Side-chain replacements in a minibinder against a tetratricopeptide repeat protein

The target is a tetratricopeptide repeat-containing protein from Thermoflexibacter ruber.

Target sequence: MQKSAVNTNAYKQNYAMSSEAFYQQGLNYLHQRKYELALQSFEKALKEQTYNATIISDKAVTLFHLNRKLEALELLDQAQNLEPNNPYRYSSRAFIKEALGDLAGAIEDYQKAIALDPEDMVAYNNLGLLEEKLGYKQAAEQKFKQADDLVEKYGFAFGLEEKQEEKTQKIENQGVEKAKAKKASNKFSLSYFLSISKQVFSSKEVFQEFVSFVLKKKK

Starting binder: MSEKERLRELAKEYVKEMFPGAPPPDDRELDLYAEGILWVEEKMGRPLDERTIRKVVAIVYHLLER

In silico complex, binder last:
């Protein structure tokens, strides 16, 4: 008993609504797992915001849930073309390529993500896993080592951030503001990752345990 | 519904809200989100509130996502 994704009230709203309103409607439908309705809403949003990489990416997410993985990949290609310096566009596409069995293409995209953000421990770990699947044992070991080194660095930085909160209140942000200007993207930064992690974990040891737990379970 | 299954559903919802451009999590990833939340609950000795669950999801997301 499958019904059309659009009813009369939704139809009236779609004609009266702005592109942003259609986008929010699409997000609401995704939340409700109404993927066909979400897809229709994102398509209406894209009529006016044709080149919005975020909407394109959310449509790709919807298509992936509908098991339309090749169409999802095509949209992630478009999002990457629109934001070629955003490392997240490459790591997202790598994930889809891996789900499609294109392991070589996934490796290339993870390598690009690492080139754009060389402190992304997740990208190193995922690249190592793919290299291991392909039999590149030495390359995989190198990537796992890099990921492990970054876990250590994040733990050390976690400890320093606790102490530096007391020191830097007077002389804050002089160098950090310039670094943020270089990374004008929606990418999850190391500084943000450590900030939210401090809000959850009470010590660097617990933080390191958690990160190790998550990365090991991925394998 | 079990606690793990409830947390899997919450993680699915929060990933879409917080990271709407990301590829959707598969079953293995949803298990890991839920296990990550349960791991933190065990360490804290109590259930997590919604804000803390969102932060754990964001942390796991960036440890899993590319």
């Amino acid at each position: 008993m499958q019904k059309s994704a659009v009813n009369t009230n939704a139809y009236k709203q779609n004609y009266a609504m702005s592109s942003e309103a259609f986008y929010q409607q699409g997000l609401n439908y995704l939340h409700q797992r109404k993927y066909e309705l979400a897809l229709q809403s994102f398509e209406k949003a894209l009529k006016e915001q044709t080149y919005n990489a975020t909407i394109i990416s959310d449509k790709a997410v919807t298509l992936f849930h509908l098991n339309r993985k090749l169409e999802a990949l095509e949209l992630l290609d478009q999002a990457q073309n629109l934001e070629p310096n955003n490392p997240y566009r490459y790591s997202s596409r790598a994930f889809i390529k891996e789900a499609l069995g294109d392991l070589a293409g996934a490796i290339e995209d993870y390598q690009k993500a690492i080139a754009l953000d060389p402190e992304d421990m997740v990208a190193y770990n995922n690249l190592g896993l793919l290299e291991e699947k392909l039999g590149y044992k030495q390359a995989a070991e190198q990537k796992f080592k890099q990921a492990d080194d970054l876990v250590e660095k994040y733990g050390f930085a976690f400890g320093l951030e606790e102490k530096q909160e007391e020191k830097t209140q007077k002389i804050e942000n002089q160098g950090v503001e310039k670094a943020k200007a270089k990374k004008a993207s929606n990418k999850f930064s190391l500084s943000y990752f450590l900030s939210i992690s401090k809000q959850v974990f009470s010590s660097k040891e617990v933080f390191q345990e958690f990160v190790s737990f998550v990365l090991k379970k991925k394998k | 519904m079990s606690e793990k299954e409830r947390l899997r559903e919450l993680a699915k919802e929060y990933v879409k809200e917080m990271f709407p451009g990301a590829p959707p999590p598969d079953d293995r990833e949803l298990d890991l989100y839920a296990e990550g939340i349960l791991w933190v609950e065990e360490k804290m000795g109590r259930p997590l509130d919604e804000r803390t669950i969102r932060k754990v999801v964001a942390i796991v997301y960036h440890l899993l996502e590319r």

All structures here are modeled, and every effect on binding is a prediction rather than a measurement.

The first variant, L63A, scores far below the starting design. In the binder's third helix, Leu63 lies against target Met121, Val122, Phe193, Val211 and Val214. With alanine there, the binder cannot be placed with confidence, which suggests that this hydrophobic patch needs more than a methyl group. The starting design remains the incumbent.

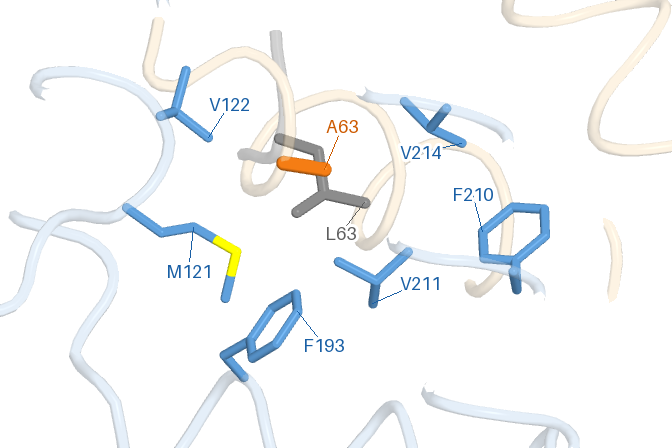
L63A overlaid on the earlier pose near target Phe193, Val211 and Val214, with the old side chain gray, the new one orange and target residues blue. These views use one predicted model apiece and draw its polar contacts as dashes; the text goes by what most predictions agree on, which may be fewer bonds.

P20F, in the loop after the first helix, is predicted to improve binding and is kept. Binder Pro20 only grazes the target, whereas Phe20 nestles among target Ala60, Val61, Phe64, Leu76, Tyr88, Ser92, Phe95 and Ile96. Burial of the ring in this largely nonpolar pocket probably explains the gain. The binder also shifts, pairing its Lys16 with target Asp58 and bringing its Glu17 against target Tyr88.

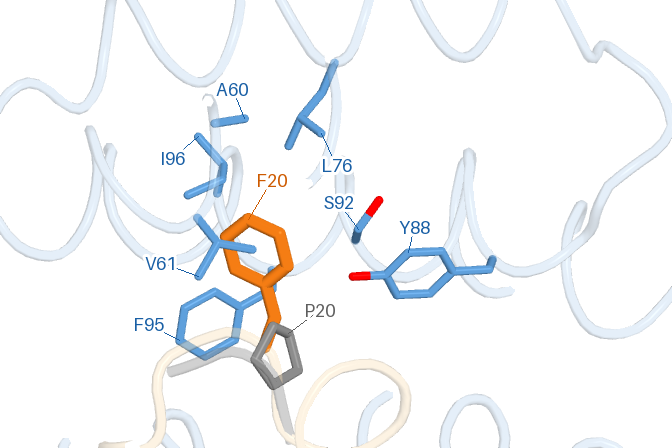
P20F among target Val61, Leu76, Phe95 and Ile96, with the old binder overlaid on the new pose.

K12F/M18Q, both in the first helix, scores above the incumbent and succeeds it. Binder Lys12 meets only target His31, while Phe12 also covers target Leu27 and Leu30, suitable partners for an aromatic ring. Binder residue 18 trades target Val122 for Tyr88. Either replacement, or both, could supply the benefit.

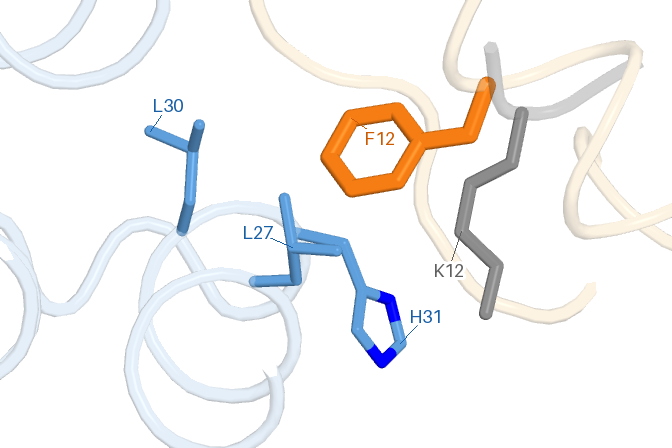
K12F beside target Leu27, Leu30 and His31.

F12V/P25K/D27E/R51Y is predicted to impair binding severely. Binder Val12 loses the patch that phenylalanine covered, Glu27 gives up the contact with target His31, and Tyr51 forfeits a salt bridge to target Asp117. The binder moves, and although its Lys25 finds target Phe95, its Lys16 parts from target Asp58. With so many losses, no single cause can be named.

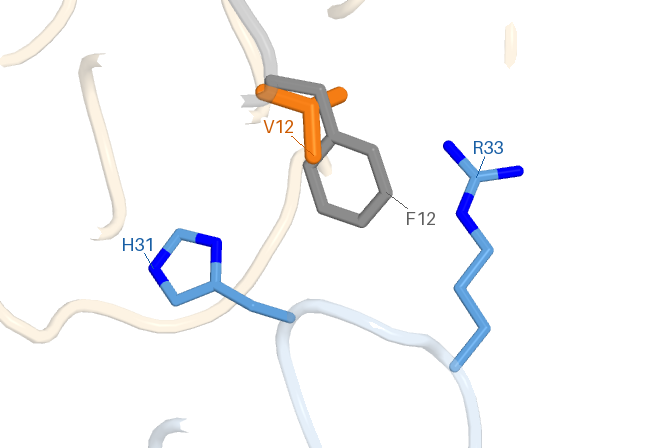
F12V near target His31 and Arg33, with the old binder overlaid on the new pose.

The variant E17Q/F20Y/A22V/R54E scores far below the incumbent. Binder Tyr20 stays at the pocket but loses target Ala60, Phe64 and Leu76, perhaps because its hydroxyl is hard to bury. Binder Val22 lacks alanine's backbone hydrogen bond to target His65, and Glu54 leaves target Tyr88. Binder Gln17 preserves its own contact with that tyrosine.

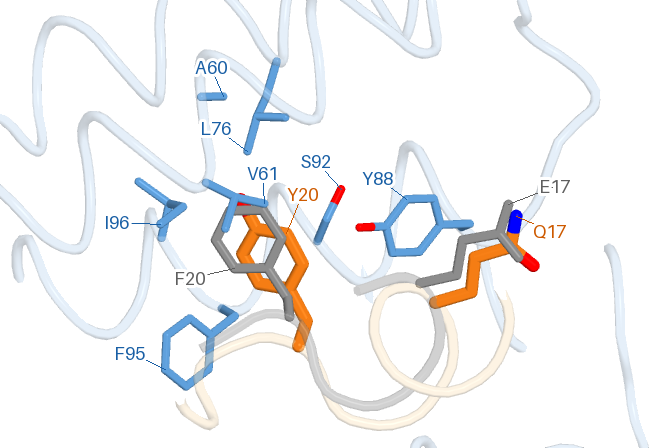
F20Y and E17Q with target Val61, Tyr88, Phe95 and Ile96.

K16L/F20H/A22V/P23Y is predicted to be harmful. Binder Leu16 cannot form the salt bridge to target Asp58, and the more polar His20 leaves the pocket for target Leu27. In the shifted pose, binder Tyr23 takes over target Val61, Phe64, Phe95 and Ile96, but binder Phe12 loses its patch and Val22 lacks the bond to target His65. A ring supplied from elsewhere in the loop apparently does not make up for these losses.

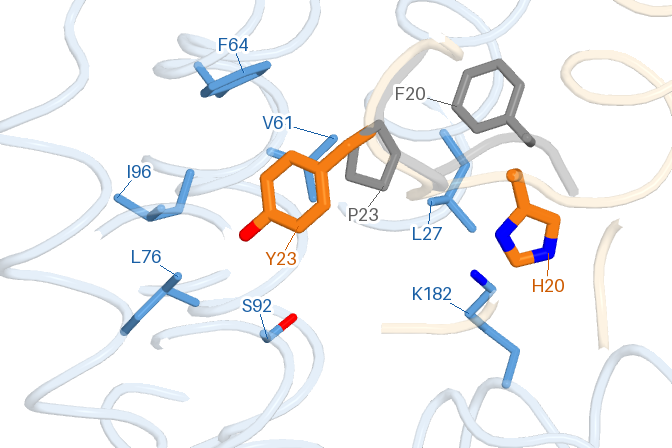
F20H and P23Y near target Leu27, Val61, Phe64 and Ile96, with the old binder overlaid on the new pose.

L32V, in the second helix, is predicted to be harmless, scoring about level with the incumbent. Binder Leu32 touches target Val214, Lys217 and Lys218, and the shorter valine retains only Lys217. The extra reach of leucine therefore seems to contribute little. With no clear gain, the replacement is not carried forward.

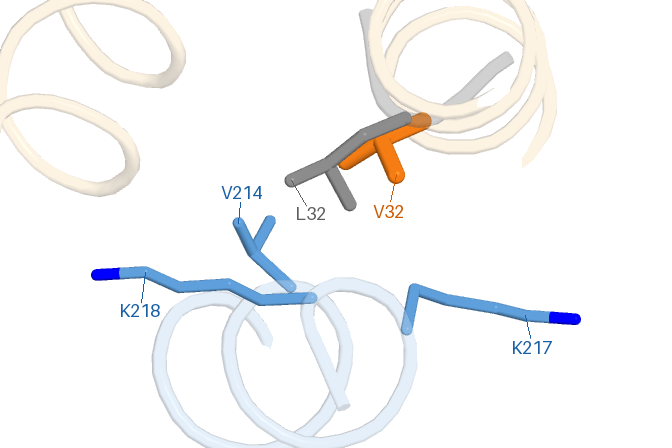
L32V beside target Val214, Lys217 and Lys218.

Enlarging two residues of the third helix, I59W/L63Y, is predicted to impair binding. Binder Ile59 fits among target Phe193, Ile196, Ser197, Val200 and Phe210; tryptophan keeps only Val200 and adds target Val151. Binder Tyr63 retains target Phe193 and Val214 but loses Val211. The pose shifts and the second helix sheds contacts too, suggesting that the two rings together are too bulky for this surface.

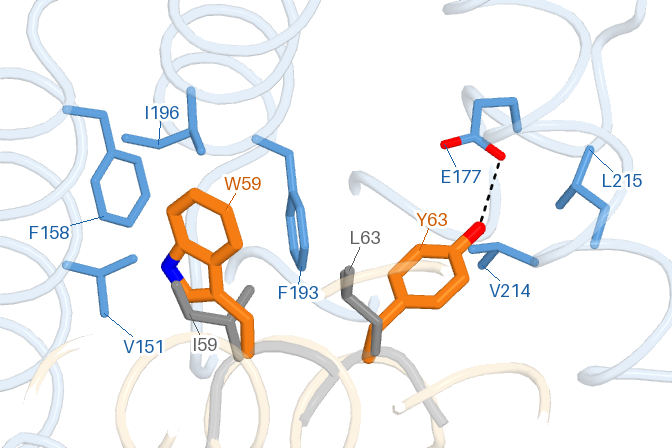
I59W and L63Y near target Val151, Phe193, Ile196 and Val214, with the old binder overlaid on the new pose.

F20P/R66S scores far below the incumbent. Of the pocket that binder Phe20 fills, proline reaches only target Phe95. At the binder's C terminus, Ser66 removes a positive charge near target Arg33 and makes a backbone hydrogen bond to target Lys218. Both changes look favorable, so the vacated pocket is the likelier cause.

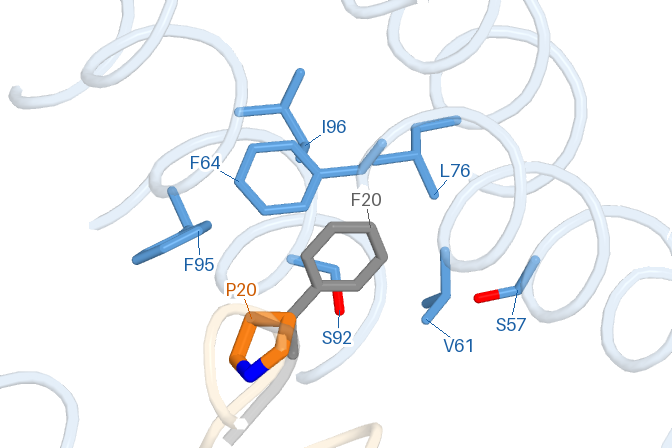
F20P, from F20P/R66S, among target Val61, Phe64, Phe95 and Ile96.

F20P alone is predicted to be very harmful. Binder Pro20 again touches only target Phe95, and binder Gln18 again separates from target Tyr88. Losing the phenylalanine is thus sufficient for a large penalty, with no change at position 66.

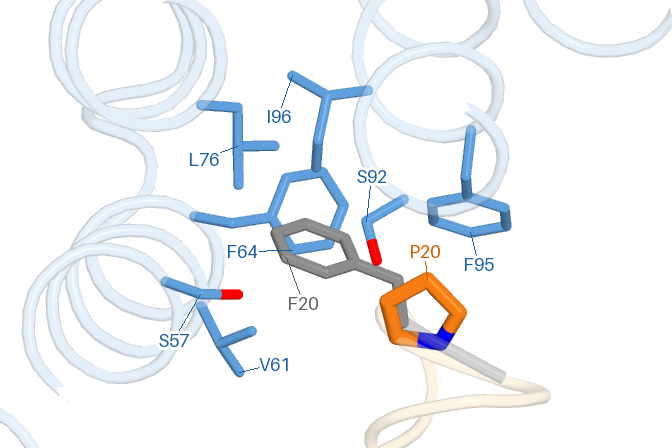
F20P alone among target Val61, Leu76, Phe95 and Ile96.

K16R/L32I/M44K/R66Q is predicted to be helpful, and all four replacements enter the incumbent. Binder Arg16 preserves the salt bridge to target Asp58, and Ile32, like valine earlier, touches only target Lys217. Where binder Met44 had no stable partner, Lys44 donates a hydrogen bond to the backbone of target Val200. Neutral Gln66 removes the binder charge near target Arg33. The added bond and the relief of repulsion are plausible contributors, though neither is tested alone.

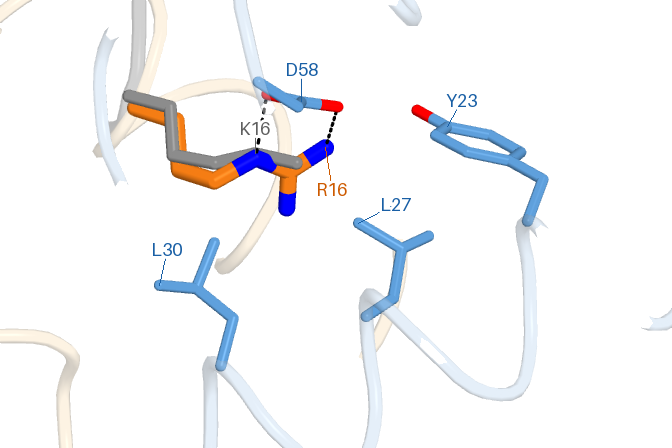
K16R beside target Leu27, Leu30 and Asp58.

With R16Q/L30K/I32T/L64F, the design scores far below the new incumbent. Binder Gln16 has no charge to pair with target Asp58, and binder Lys30 only brushes target His31, on which leucine rested. Binder Thr32 and Phe64 keep the contacts with target Lys217 and Lys218, respectively. The damage may therefore center on the first helix and the adjoining loop region, where binder Phe12 and Pro24 also lose contacts.

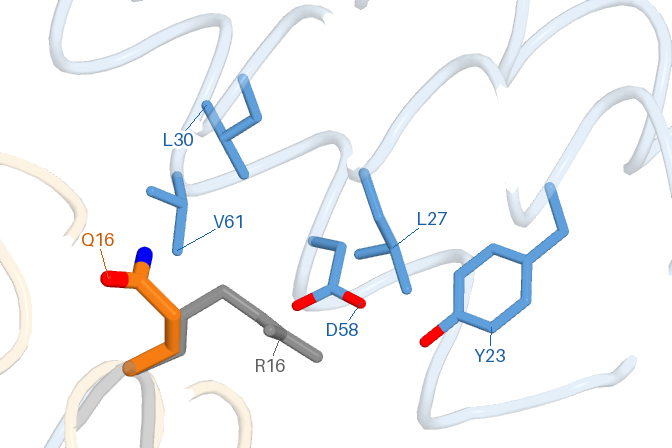
R16Q near target Leu30, Asp58 and Val61.

The single loop replacement P25S is predicted to impair binding greatly. Binder Pro25 makes a backbone hydrogen bond to target His31, whereas serine scarcely meets the target. The losses spread along the loop: binder Phe20 parts from target Ala60, binder Ala22 from target His65, and binder Pro24 from target Leu30. Proline restricts backbone rotation, and here it probably holds several neighbors in position.

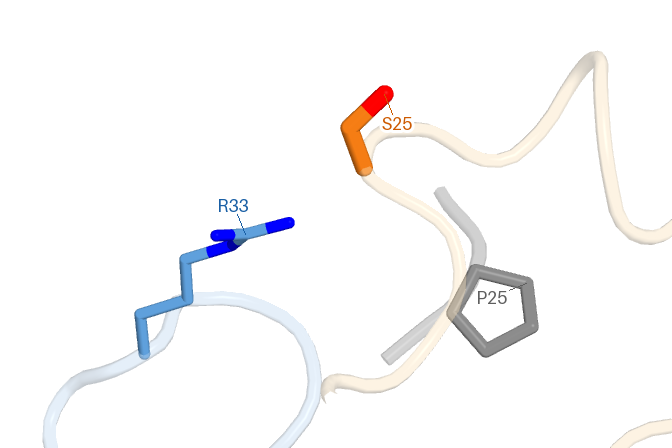
P25S near target Arg33, with the old binder overlaid on the new pose.

Q18P/P24M/R54H/V56L scores far below the incumbent. Binder Pro18 still touches target Tyr88, though proline may distort the end of the first helix, and binder His54 loses that tyrosine. In the loop, Met24 exchanges target His31 and Tyr35 for His65 and gives up proline's rigidity. Binder Leu56 reaches target Phe201 and Phe210 instead of Val200, possibly crowding binder Ile59, which loses Phe210. These effects cannot be separated.

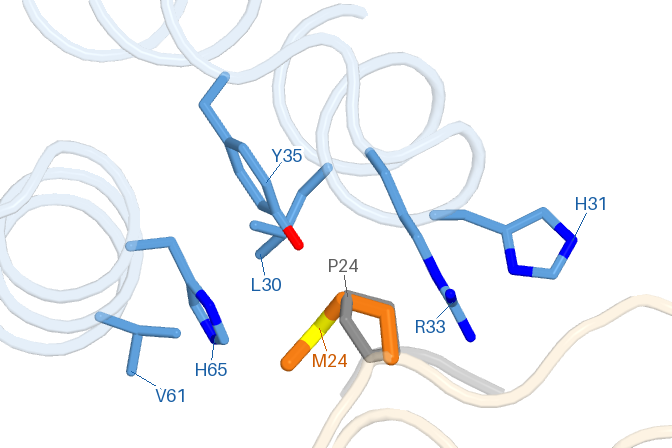
P24M among target Leu30, His31, Arg33, Tyr35 and His65.

F20N/R28Q is predicted to be strongly harmful. Binder Asn20 hydrogen bonds to the backbone of target Ser92 and touches Phe95, but leaves most of the pocket uncovered. Binder Arg28 bonds to the backbone of target Lys217, Lys218 and Lys219, while the shorter glutamine reaches only Lys217. One new polar bond seems poor compensation for the losses at both sites.

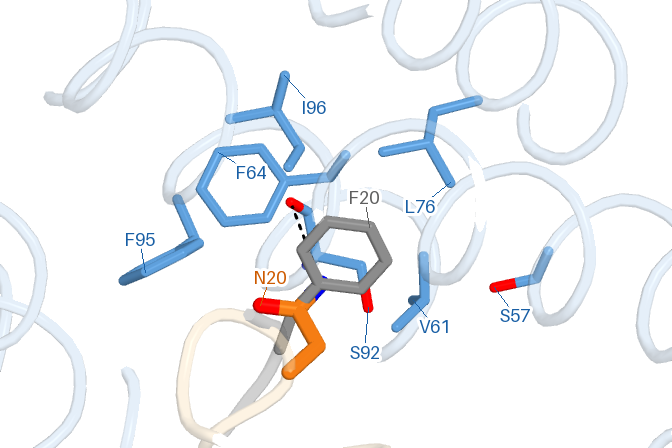
F20N among target Val61, Ser92, Phe95 and Ile96.

R16Y/E35Y/V40I/V60W scores far below the incumbent. The two tyrosines abolish salt bridges to target Asp58 and Lys217. Binder Val40 and Val60 both rest on target Phe210, but their larger successors meet target Phe158 instead, in a rearranged complex. Lost charge pairing and excess bulk may both contribute.

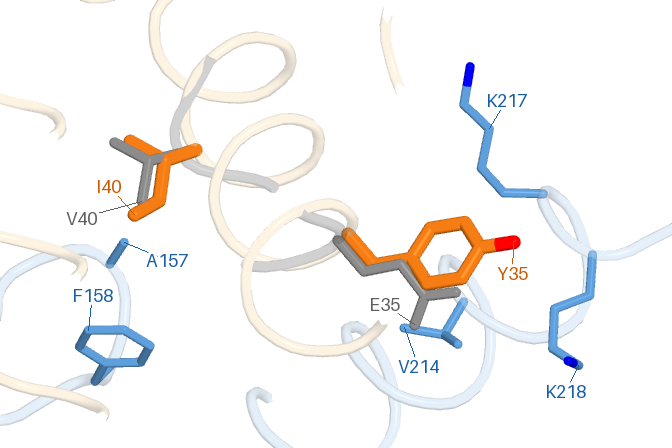
E35Y and V40I near target Ala157, Phe158, Val214 and Lys217, with the old binder overlaid on the new pose.

The best design overall carries K12F/K16R/M18Q/P20F/L32I/M44K/R66Q. It scores far above the starting design, and its interface is predicted with confidence.

Final binder: MSEKERLRELAFEYVREQFFGAPPPDDRELDIYAEGILWVEEKKGRPLDERTIRKVVAIVYHLLEQ

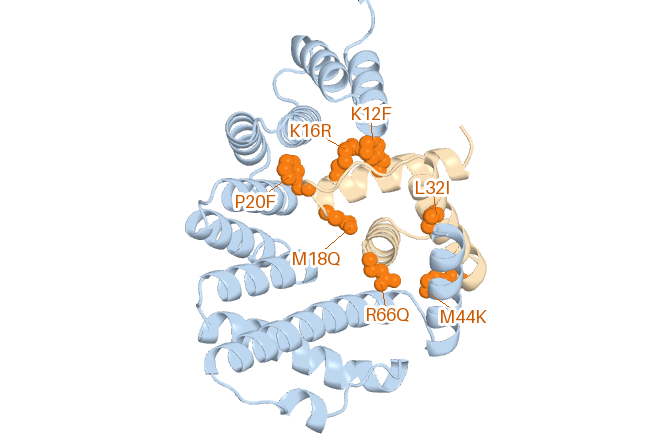
The final complex, with the target pale blue, the binder pale orange and side chains that differ from the start as orange spheres.

The predictions favor a binder that engages two hydrophobic regions of this target. The pocket around target Val61, Phe64, Leu76, Phe95 and Ile96 is best served by phenylalanine at binder position 20; variants with proline, tyrosine, histidine or asparagine all score lower, although only proline is tested alone. The surface spanning target Phe193 to Val214 favors medium-sized aliphatic residues, with the clearest evidence for binder Leu63 and less direct support for Ile59, Val40, Val56 and Val60.

Around these anchors, the favored binder keeps a proline-rich loop, especially Pro25, and lays Phe12 over target Leu27, Leu30 and His31. It offers lysine or arginine at position 16 to target Asp58, Glu35 to target Lys217, Arg51 to target Asp117, and Arg28 to the target's C-terminal backbone, though these preferences rest on combined replacements. Binder position 32 tolerates a smaller aliphatic residue. The models argue against emptying either hydrophobic site, crowding the third helix with large rings, loosening the loop or removing paired charges.